The binder covers a patch on a GGDEF domain-containing protein from Bacillaceae, where a helix runs beside several strands and their adjoining loops. The binder is a nanobody, numbered sequentially along its chain and not by an antibody scheme. Every structure and outcome described here is computed, not measured.

Target sequence: MVMADIDYFKHINDTYGHLNGDGILKQLTDVFKNLAAQITGANILICRYGGEEFIFFIEMEKNKDIQSIVTAFQDKVRKTSFYLEDTNEKIDLTLSFGVCPIENINDLTHSTGKADKCLYRSKNNGRNQISYA

Starting nanobody: QVQLQESGGGLVQAGGSLRLSCAASRSLDGMTYLNWYRQPPGMQRELVATIIFSEMLLYADSVKGRFTISRDRARNTVYLQMNSLKPEDTGVYYCNAVKFLGGGRGYYSYWGQGTQVTVSS

Backbone model:
């Protein structure tokens, strides 16, 4: 499983208002859905929880690796232009990620806790990065 | 604090059905996970079904197609509809609610006391 958070989203809301922040979230969600549909060899379920946080559930074929998938999401967001609803001004976004395998579904909460700690580590180490449990 | 109380367990013949209820002392809105676990005799607790942030449902492979998790927000209640029951489904069933705080701040986890389900052959 993967947890992700938009870097500096509070700053976006503070600078441009919550309506523009909501517009950015919609655009980001569309980017996620489009990329998830293009990735072969994995089933990717994406759930937004909280204002700017996302949970990814990724089931992969044996010859696929999690690093290539998470890096693809990170890179896609870095390379995508996002636009403010009211001014059409362009802004760039980055994400921070925390990754933890679900070795036993009976430990879902524990695995989520590890991914959350990894996400926190990514944010503390300068954001725009991926940390693995 | 959230208090959870399960009900609806009992003795049932193989092939039968039961509906478990988990009543919460307050709203479960905002919970990251709403779970049903079971503990078979002499075994460790295992996840049966989960509602993830009111959007996604996950089931253990052993119960897929036979069990349905749901909730009633107005009654602060989570349900587990169990159909086509097998002796292997015997165990104590626990309701569990989990709320992640985000930002690496951890989580709260609330457990009910369990309800016994016994499936006879």
């Amino acid at each position: 499983m993967v947890m992700a958070d938009i870097d500096y989203f509070k700053h976006i809301n503070d600078t441009y208002g919550h309506l523009n922040g909501d517009g950015i979230l919609k655009q980001l969600t569309d980017v996620f859905k489009n990329l998830a549909a293009q990735i072969t060899g994995a089933n990717i379920l994406i759930c937004r929880y909280g204002g700017e946080e996302f949970i990814f559930f990724i089931e992969m074929e044996k010859n696929k690796d999690i690093q290539s998938i998470v890096t693809a999401f990170q890179d896609k967001v870095r390379k995508t232009s996002f636009y403010l609803e009211d001014t059409n001004e362009k802004i760039d976004l980055t994400l921070s990620f925390g990754v933890c395998p679900i070795e036993n579904i009976n430990d879902l909460t524990h695995s989520t806790g590890k991914a959350d700690k990894c996400l926190y580590r990514s944010k503390n180490n300068g954001r725009n990065q991926i940390s693995y449990a | 604090q959230v208090q959870l109380q399960e009900s609806g367990g009992g003795l049932v013949q193989a092939g039968g059905s039961l509906r478990l209820s988990c009543a919460a002392s307050r709203s479960l809105d905002g919970m990251t996970y709403l779970n049903w676990y079971r503990q078979p005799p002499g075994m460790q607790r295992e996840l049966v079904a989960t509602i993830i942030f009111s959007e996604m449902l996950l089931y253990a492979d052993s119960v897929k197609g036979r069990f349905t998790i749901s909730r009633d927000r107005a009654r602060n209640t989570v349900y587990l509809q169990m159909n086509s029951l097998k002796p292997e489904d015997t165990g104590v069933y626990y309701c569990n609610a989990v709320k992640f705080l985000g930002g690496g701040r951890g989580y709260y986890s609330y457990w009910g006391q369990g309800t016994q389900v016994t499936v006879s052959s």

The target's strands offer a largely nonpolar surface of Leu45, Cys47, Ile55 and Phe57, bordered by Tyr49 and Glu53. Its helix presents Leu108, Thr109, Thr112, Gly113 and Asp116. The nanobody's CDR2 lies on the strands, while CDR1 and CDR3 reach the helix. Each step alters the incumbent, the best design so far.

## Step 1: positions 32 and 56

The pair Thr32→Ser and Met56→Phe in the binder is expected to leave affinity essentially intact. In CDR1, serine gives up a marginal contact with target Ile55. In CDR2, phenylalanine keeps methionine's packing on target Leu45 and Cys47 and trades Phe57 for Ile46, suggesting that either hydrophobic side chain can serve. The starting design remains the incumbent.

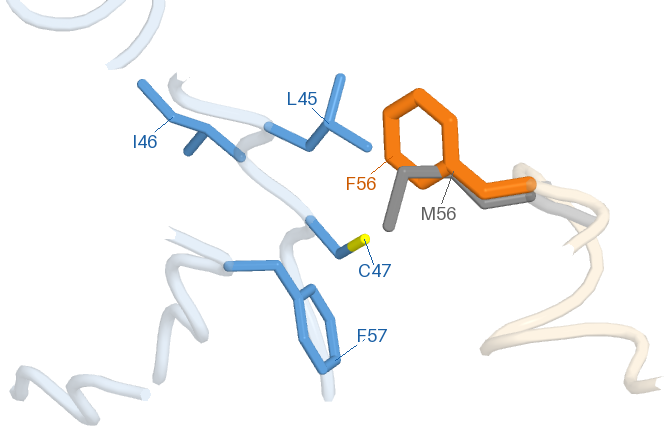
Met56→Phe beside target Leu45, Ile46, Cys47 and Phe57, with the old side chain gray, the new one orange and target residues blue. Here and below, any dashes link polar atoms that lie close in one sampled model; the description keeps to bonds found in a majority of the models.

## Step 2: positions 106 and 107

The predicted consequence of Gly106→Ile and Tyr107→Ile in CDR3 is greatly weakened binding. Ile107 still rests on target Thr109, but Ile106 loses glycine's light contact with target Asp116. Binder Val98 and Phe100 also leave Thr109, so branched side chains may distort the loop. Neither substitution is kept.

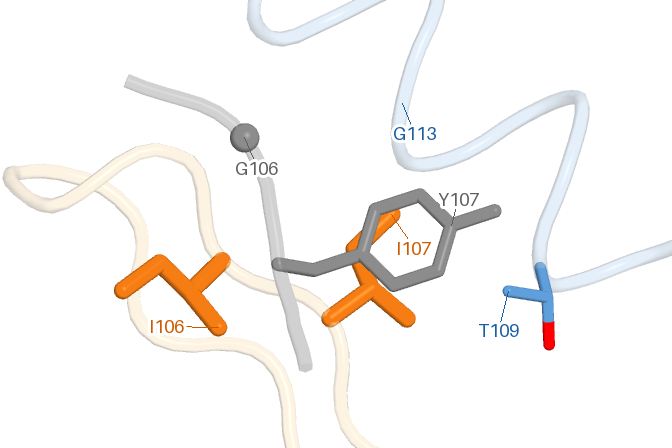
Gly106→Ile and Tyr107→Ile near target Thr109 and Gly113.

## Step 3: positions 55 and 107

Per the model, Glu55→Asp with Tyr107→Arg probably makes little difference to affinity. The shorter acid in CDR2 loses a glancing contact with target Cys47 and Arg48. Arginine packs on target Thr109 as tyrosine does, so that contact appears not to need a ring. The incumbent stands.

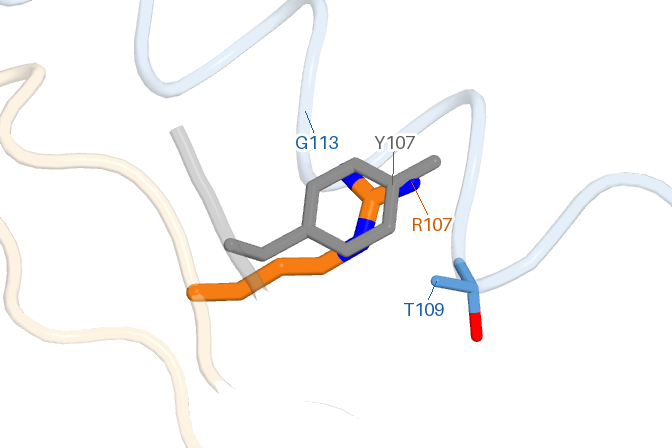
Tyr107→Arg near target Thr109 and Gly113.

## Step 4: positions 33 and 53

Within the binder, Tyr33→Pro and Phe53→Asp sharply decrease predicted affinity. Tyr33 of CDR1 packs on target Leu108 and Thr112 and hydrogen-bonds to the latter, whereas proline only grazes Thr109. In CDR2, aspartate abandons phenylalanine's packing on target Tyr49. Either loss could be responsible, and the pair is dropped.

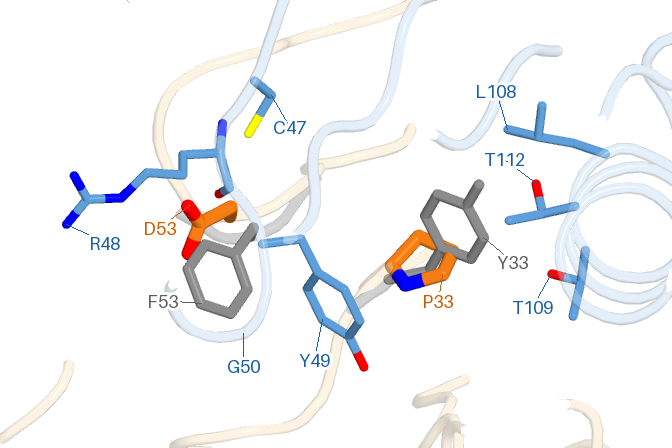
Tyr33→Pro and Phe53→Asp with target Cys47, Arg48, Tyr49, Leu108, Thr109 and Thr112.

## Step 5: positions 100 and 103

Phe100→Asn with Gly103→His weakens modelled binding. The Phe100 ring lies along the target helix at Thr109, Thr112 and Gly113; asparagine keeps only Thr112 of these and turns to hydrogen-bond with target Tyr49. His103 reaches target Tyr120 but forfeits glycine's backbone hydrogen bond to Glu53. The new CDR3 contacts apparently fail to repay the old, and the incumbent stays.

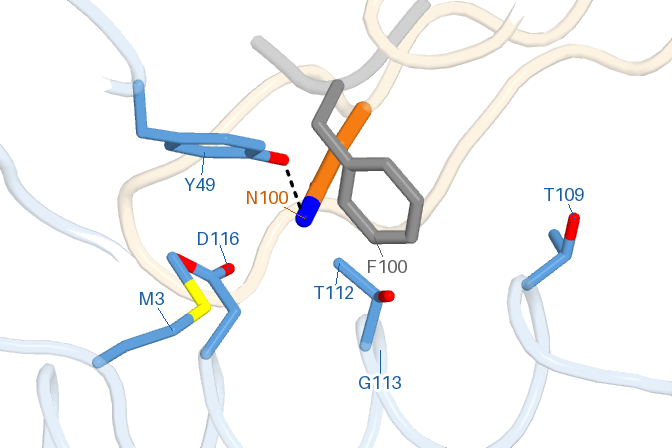
Phe100→Asn among target Tyr49, Thr109, Thr112, Gly113 and Asp116.

## Step 6: positions 33 and 104

Tyr33→Gln and Gly104→Trp in the binder are expected to lower affinity. Trp104 retains the CDR3 backbone hydrogen bond to target Asp116 and adds packing on Lys117 and Tyr120. Gln33 hydrogen-bonds to target Thr109 but gives up Leu108 and Thr112, plausibly the costlier change. Both are set aside.

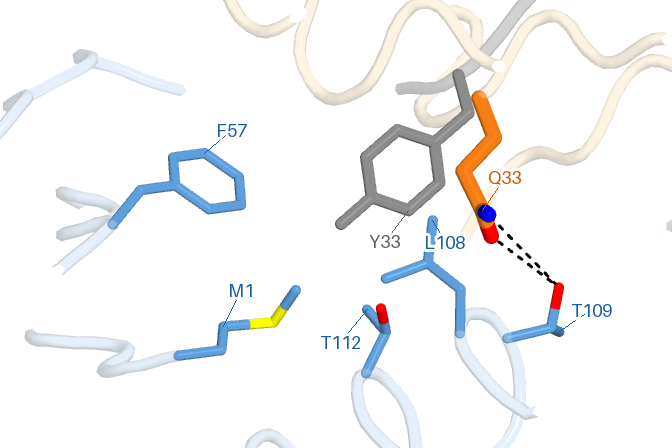
Tyr33→Gln near target Leu108, Thr109 and Thr112.

## Step 7: positions 33 and 55

The computed consequence of Tyr33→Thr and Glu55→Val is much weaker binding. Threonine keeps a hydroxyl but lacks tyrosine's reach, losing target Thr112 and scarcely meeting Leu108. Val55, like the glutamate, only skims the target strands, which makes the missing tyrosine the likelier cause. The incumbent is unchanged.

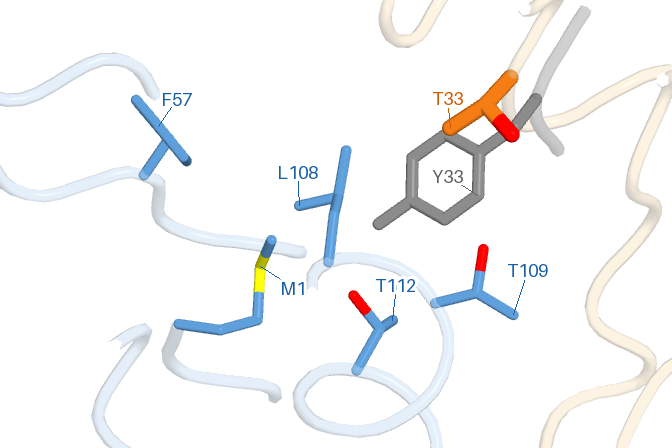
Tyr33→Thr near target Leu108, Thr109 and Thr112.

## Step 8: positions 35 and 102

Per the model, Asn35→Asp with Gly102→Ala probably lowers affinity severely. Asp35 in CDR1 loses a faint contact with target Thr109, and binder Val98 leaves that residue too. Ala102 in CDR3 brushes target Tyr49 and Glu53, where glycine brushes Glu53 and Asp116. These small shifts do not explain so large a loss. Neither substitution carries forward.

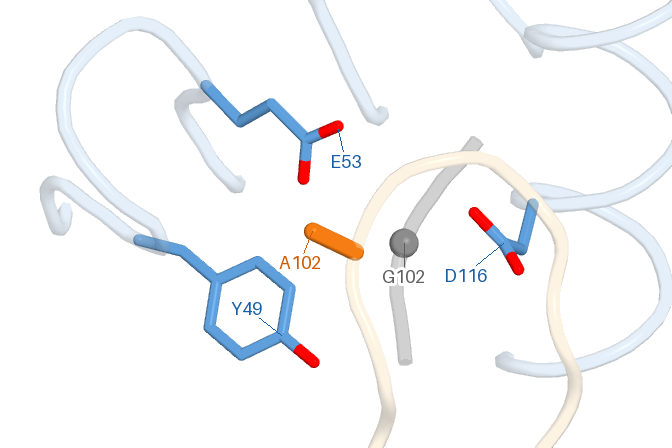
Gly102→Ala near target Tyr49, Glu53 and Asp116.

## Step 9: positions 33 and 106

Within the binder, Tyr33→Glu and Gly106→Asp decrease computed affinity. Glu33 packs on and hydrogen-bonds to target Thr109, in place of tyrosine's hold on Leu108 and Thr112. Asp106 finds no steady partner, and its charge may be unwelcome near target Asp116. The incumbent stays.

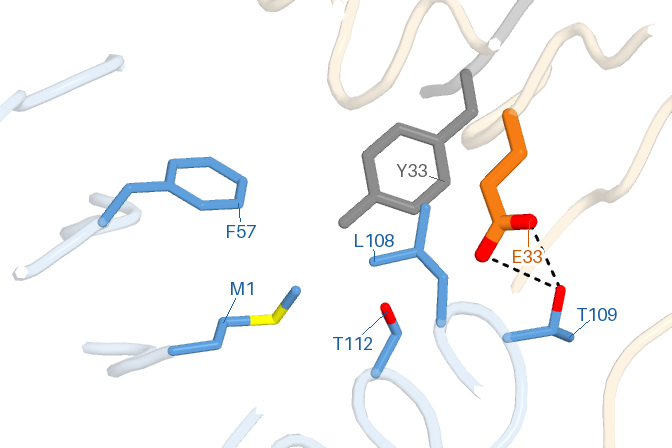
Tyr33→Glu near target Leu108, Thr109 and Thr112.

## Step 10: positions 32 and 55

Thr32→Asn with Glu55→Tyr has little effect on predicted binding. Asn32 loses threonine's slight touch on target Ile55. Tyr55 improves on glutamate's loose contact, packing on target Cys47 and hydrogen-bonding to the Arg48 backbone, while binder Phe100 slips off target Gly113. Gains and losses may cancel, and the starting design remains the incumbent.

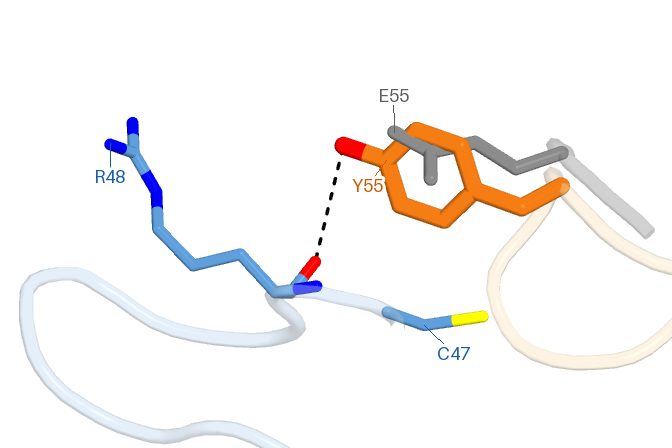
Glu55→Tyr beside target Cys47 and Arg48.

## Step 11: positions 52 and 53

Ile52→Val and Phe53→Tyr in the binder's CDR2 are expected to raise affinity. The smaller valine keeps target Phe57 and adds Cys47, while tyrosine extends the packing from target Tyr49 to Gly50. Binder Thr32 now packs on and hydrogen-bonds to Tyr49, and binder Leu58 meets Phe57. The loop seems to settle more closely on the strands, though the credit cannot be divided. This design becomes the incumbent.

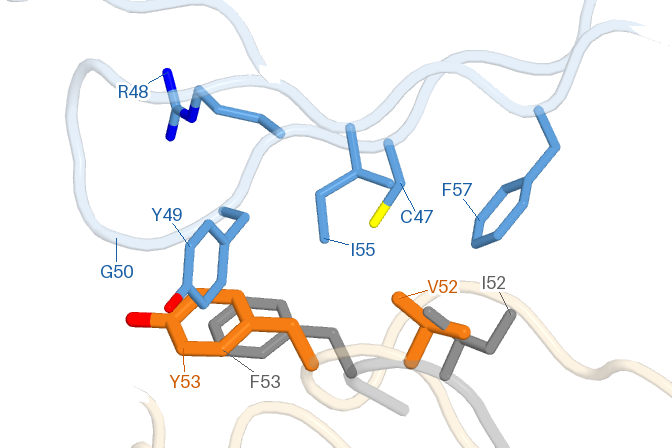
Ile52→Val and Phe53→Tyr with target Cys47, Tyr49, Gly50 and Phe57.

## Step 12: positions 53 and 107

The predicted consequence of Tyr53→Ser and Tyr107→His is strengthened binding. Serine still packs on target Tyr49, though the Gly50 contact and binder Thr32's hydrogen bond disappear. Histidine takes over tyrosine's contact with target Thr109, and the neighbouring binder Gly106 gains a backbone hydrogen bond to target Asp116. Smaller side chains may let CDR3 seat better against the helix. Both substitutions join Val52 in the new incumbent.

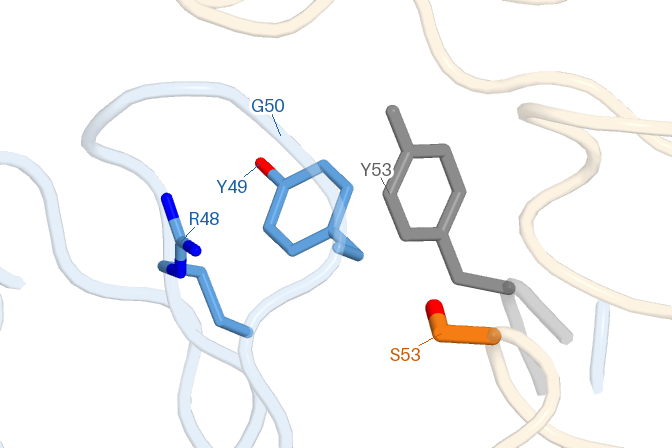
Tyr53→Ser beside target Arg48, Tyr49 and Gly50.

## Step 13: positions 52 and 100

Per the model, Val52→Leu with Phe100→Ile probably lowers affinity steeply. Leucine adds target Ile55 to valine's contacts. In the incumbent, Phe100 spans target Thr109, Thr112, Gly113 and Asp116, but isoleucine holds only Thr112, and binder Gly106 loses its hydrogen bond. A flat ring seems to suit the helix face at Gly113 better than a branched chain. The pair is dropped.

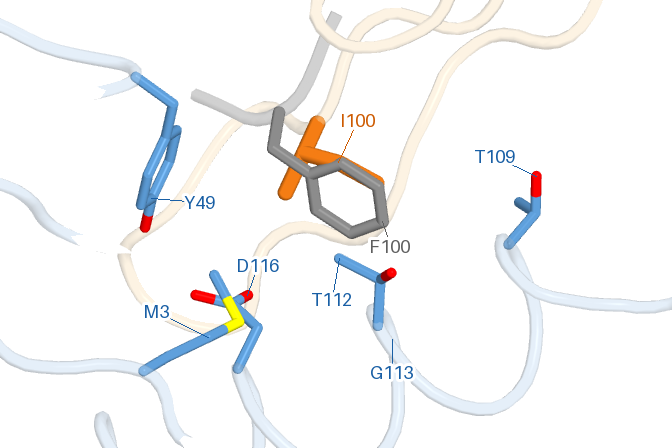
Phe100→Ile among target Tyr49, Thr109, Thr112, Gly113 and Asp116.

## Step 14: positions 33 and 55

Within the binder, Tyr33→Asn and Glu55→Met greatly decrease predicted affinity. In the incumbent, Tyr33 holds target Leu108 and Thr112, and Glu55 packs on target Cys47. The variant cannot be placed reliably on the target, so its contacts are unknown, but the result matches the other pairs that remove Tyr33. The incumbent stands.

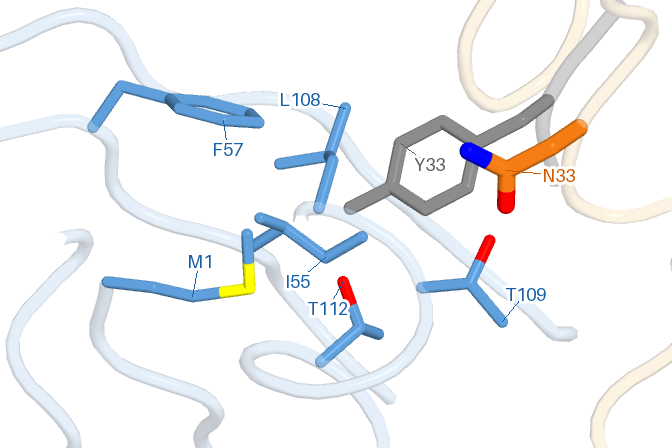
Tyr33→Asn with target Leu108, Thr109 and Thr112.

## Step 15: positions 98 and 102

Val98→Ile with Gly102→Phe in CDR3 weakens modelled binding. Although larger, isoleucine only grazes target Thr109, on which valine packs. Phe102 turns glycine's light contacts with target Tyr49 and Glu53 into packing, but binder Phe100 and Gly106 both let go of target Asp116. Added bulk may displace the loop, and neither substitution is kept.

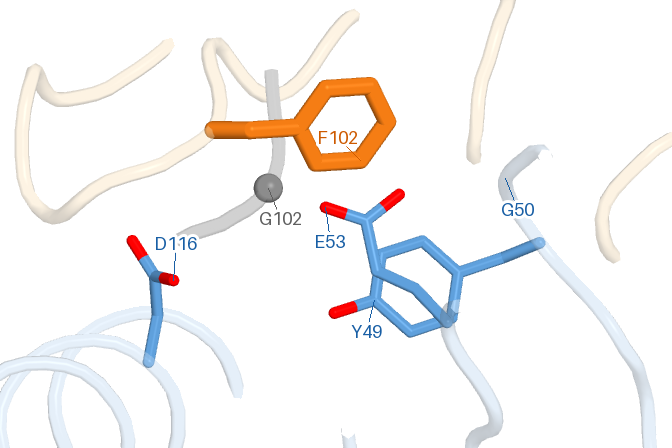
Gly102→Phe near target Tyr49, Gly50, Glu53 and Asp116.

## Step 16: positions 52 and 53

Val52→Leu and Ser53→Gly in the binder are expected to lower affinity. Leucine again adds target Ile55, while glycine loses serine's packing on target Tyr49. In CDR3, Val98 leaves target Thr109 and Gly106 loses its bond to Asp116. That bond vanishes in both Leu52 variants, hinting that leucine shifts the binder's seating. The incumbent stays.

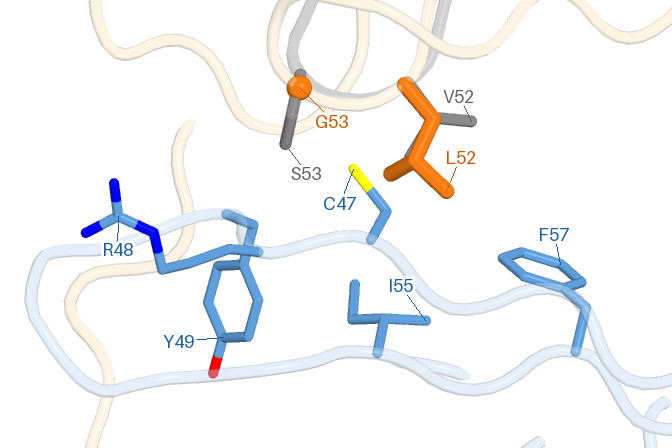
Val52→Leu and Ser53→Gly with target Cys47, Arg48, Tyr49, Ile55 and Phe57.

## What the target asks of a binder

The best design is that of step 12, which differs from the start by Ile52→Val, Phe53→Ser and Tyr107→His. Its interface is modelled with confidence, and it is predicted to bind far better than the starting nanobody.

Final nanobody: QVQLQESGGGLVQAGGSLRLSCAASRSLDGMTYLNWYRQPPGMQRELVATIVSSEMLLYADSVKGRFTISRDRARNTVYLQMNSLKPEDTGVYYCNAVKFLGGGRGHYSYWGQGTQVTVSS

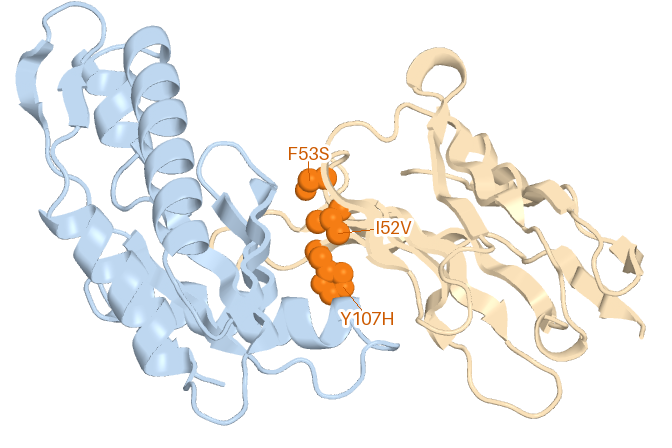
The final complex, with the target pale blue, the binder pale orange and side chains that differ from the start as orange spheres.

Because the substitutions come in pairs, preferences at single positions are inferences. On the target helix, the predictions favor aromatic side chains at binder positions 33 and 100: tyrosine to cover Leu108 and hydrogen-bond to Thr112, and phenylalanine to lie across Thr109 to Asp116. Binder Val98 and His107 add packing on target Thr109. They also favor a glycine-rich CDR3, whose backbone hydrogen-bonds to target Glu53 through Gly103 and to Asp116 through Gly104 and Gly106. The backbone of framework Leu47 makes a further bond to target Asn106.

On the target strands, the predictions favor a compact valine at binder position 52 against Cys47 and Phe57, a hydrophobic residue at 56 against Leu45, and an uncharged side chain at 53 that reaches Tyr49, for which serine suffices. Binder positions 32 and 55 tolerate some variety. The changes to avoid are replacing Tyr33 or Phe100 with nonaromatic residues, adding side chains to the CDR3 glycines, and placing leucine at 52 or aspartate or glycine at 53, since every pair containing one of these lowers predicted affinity.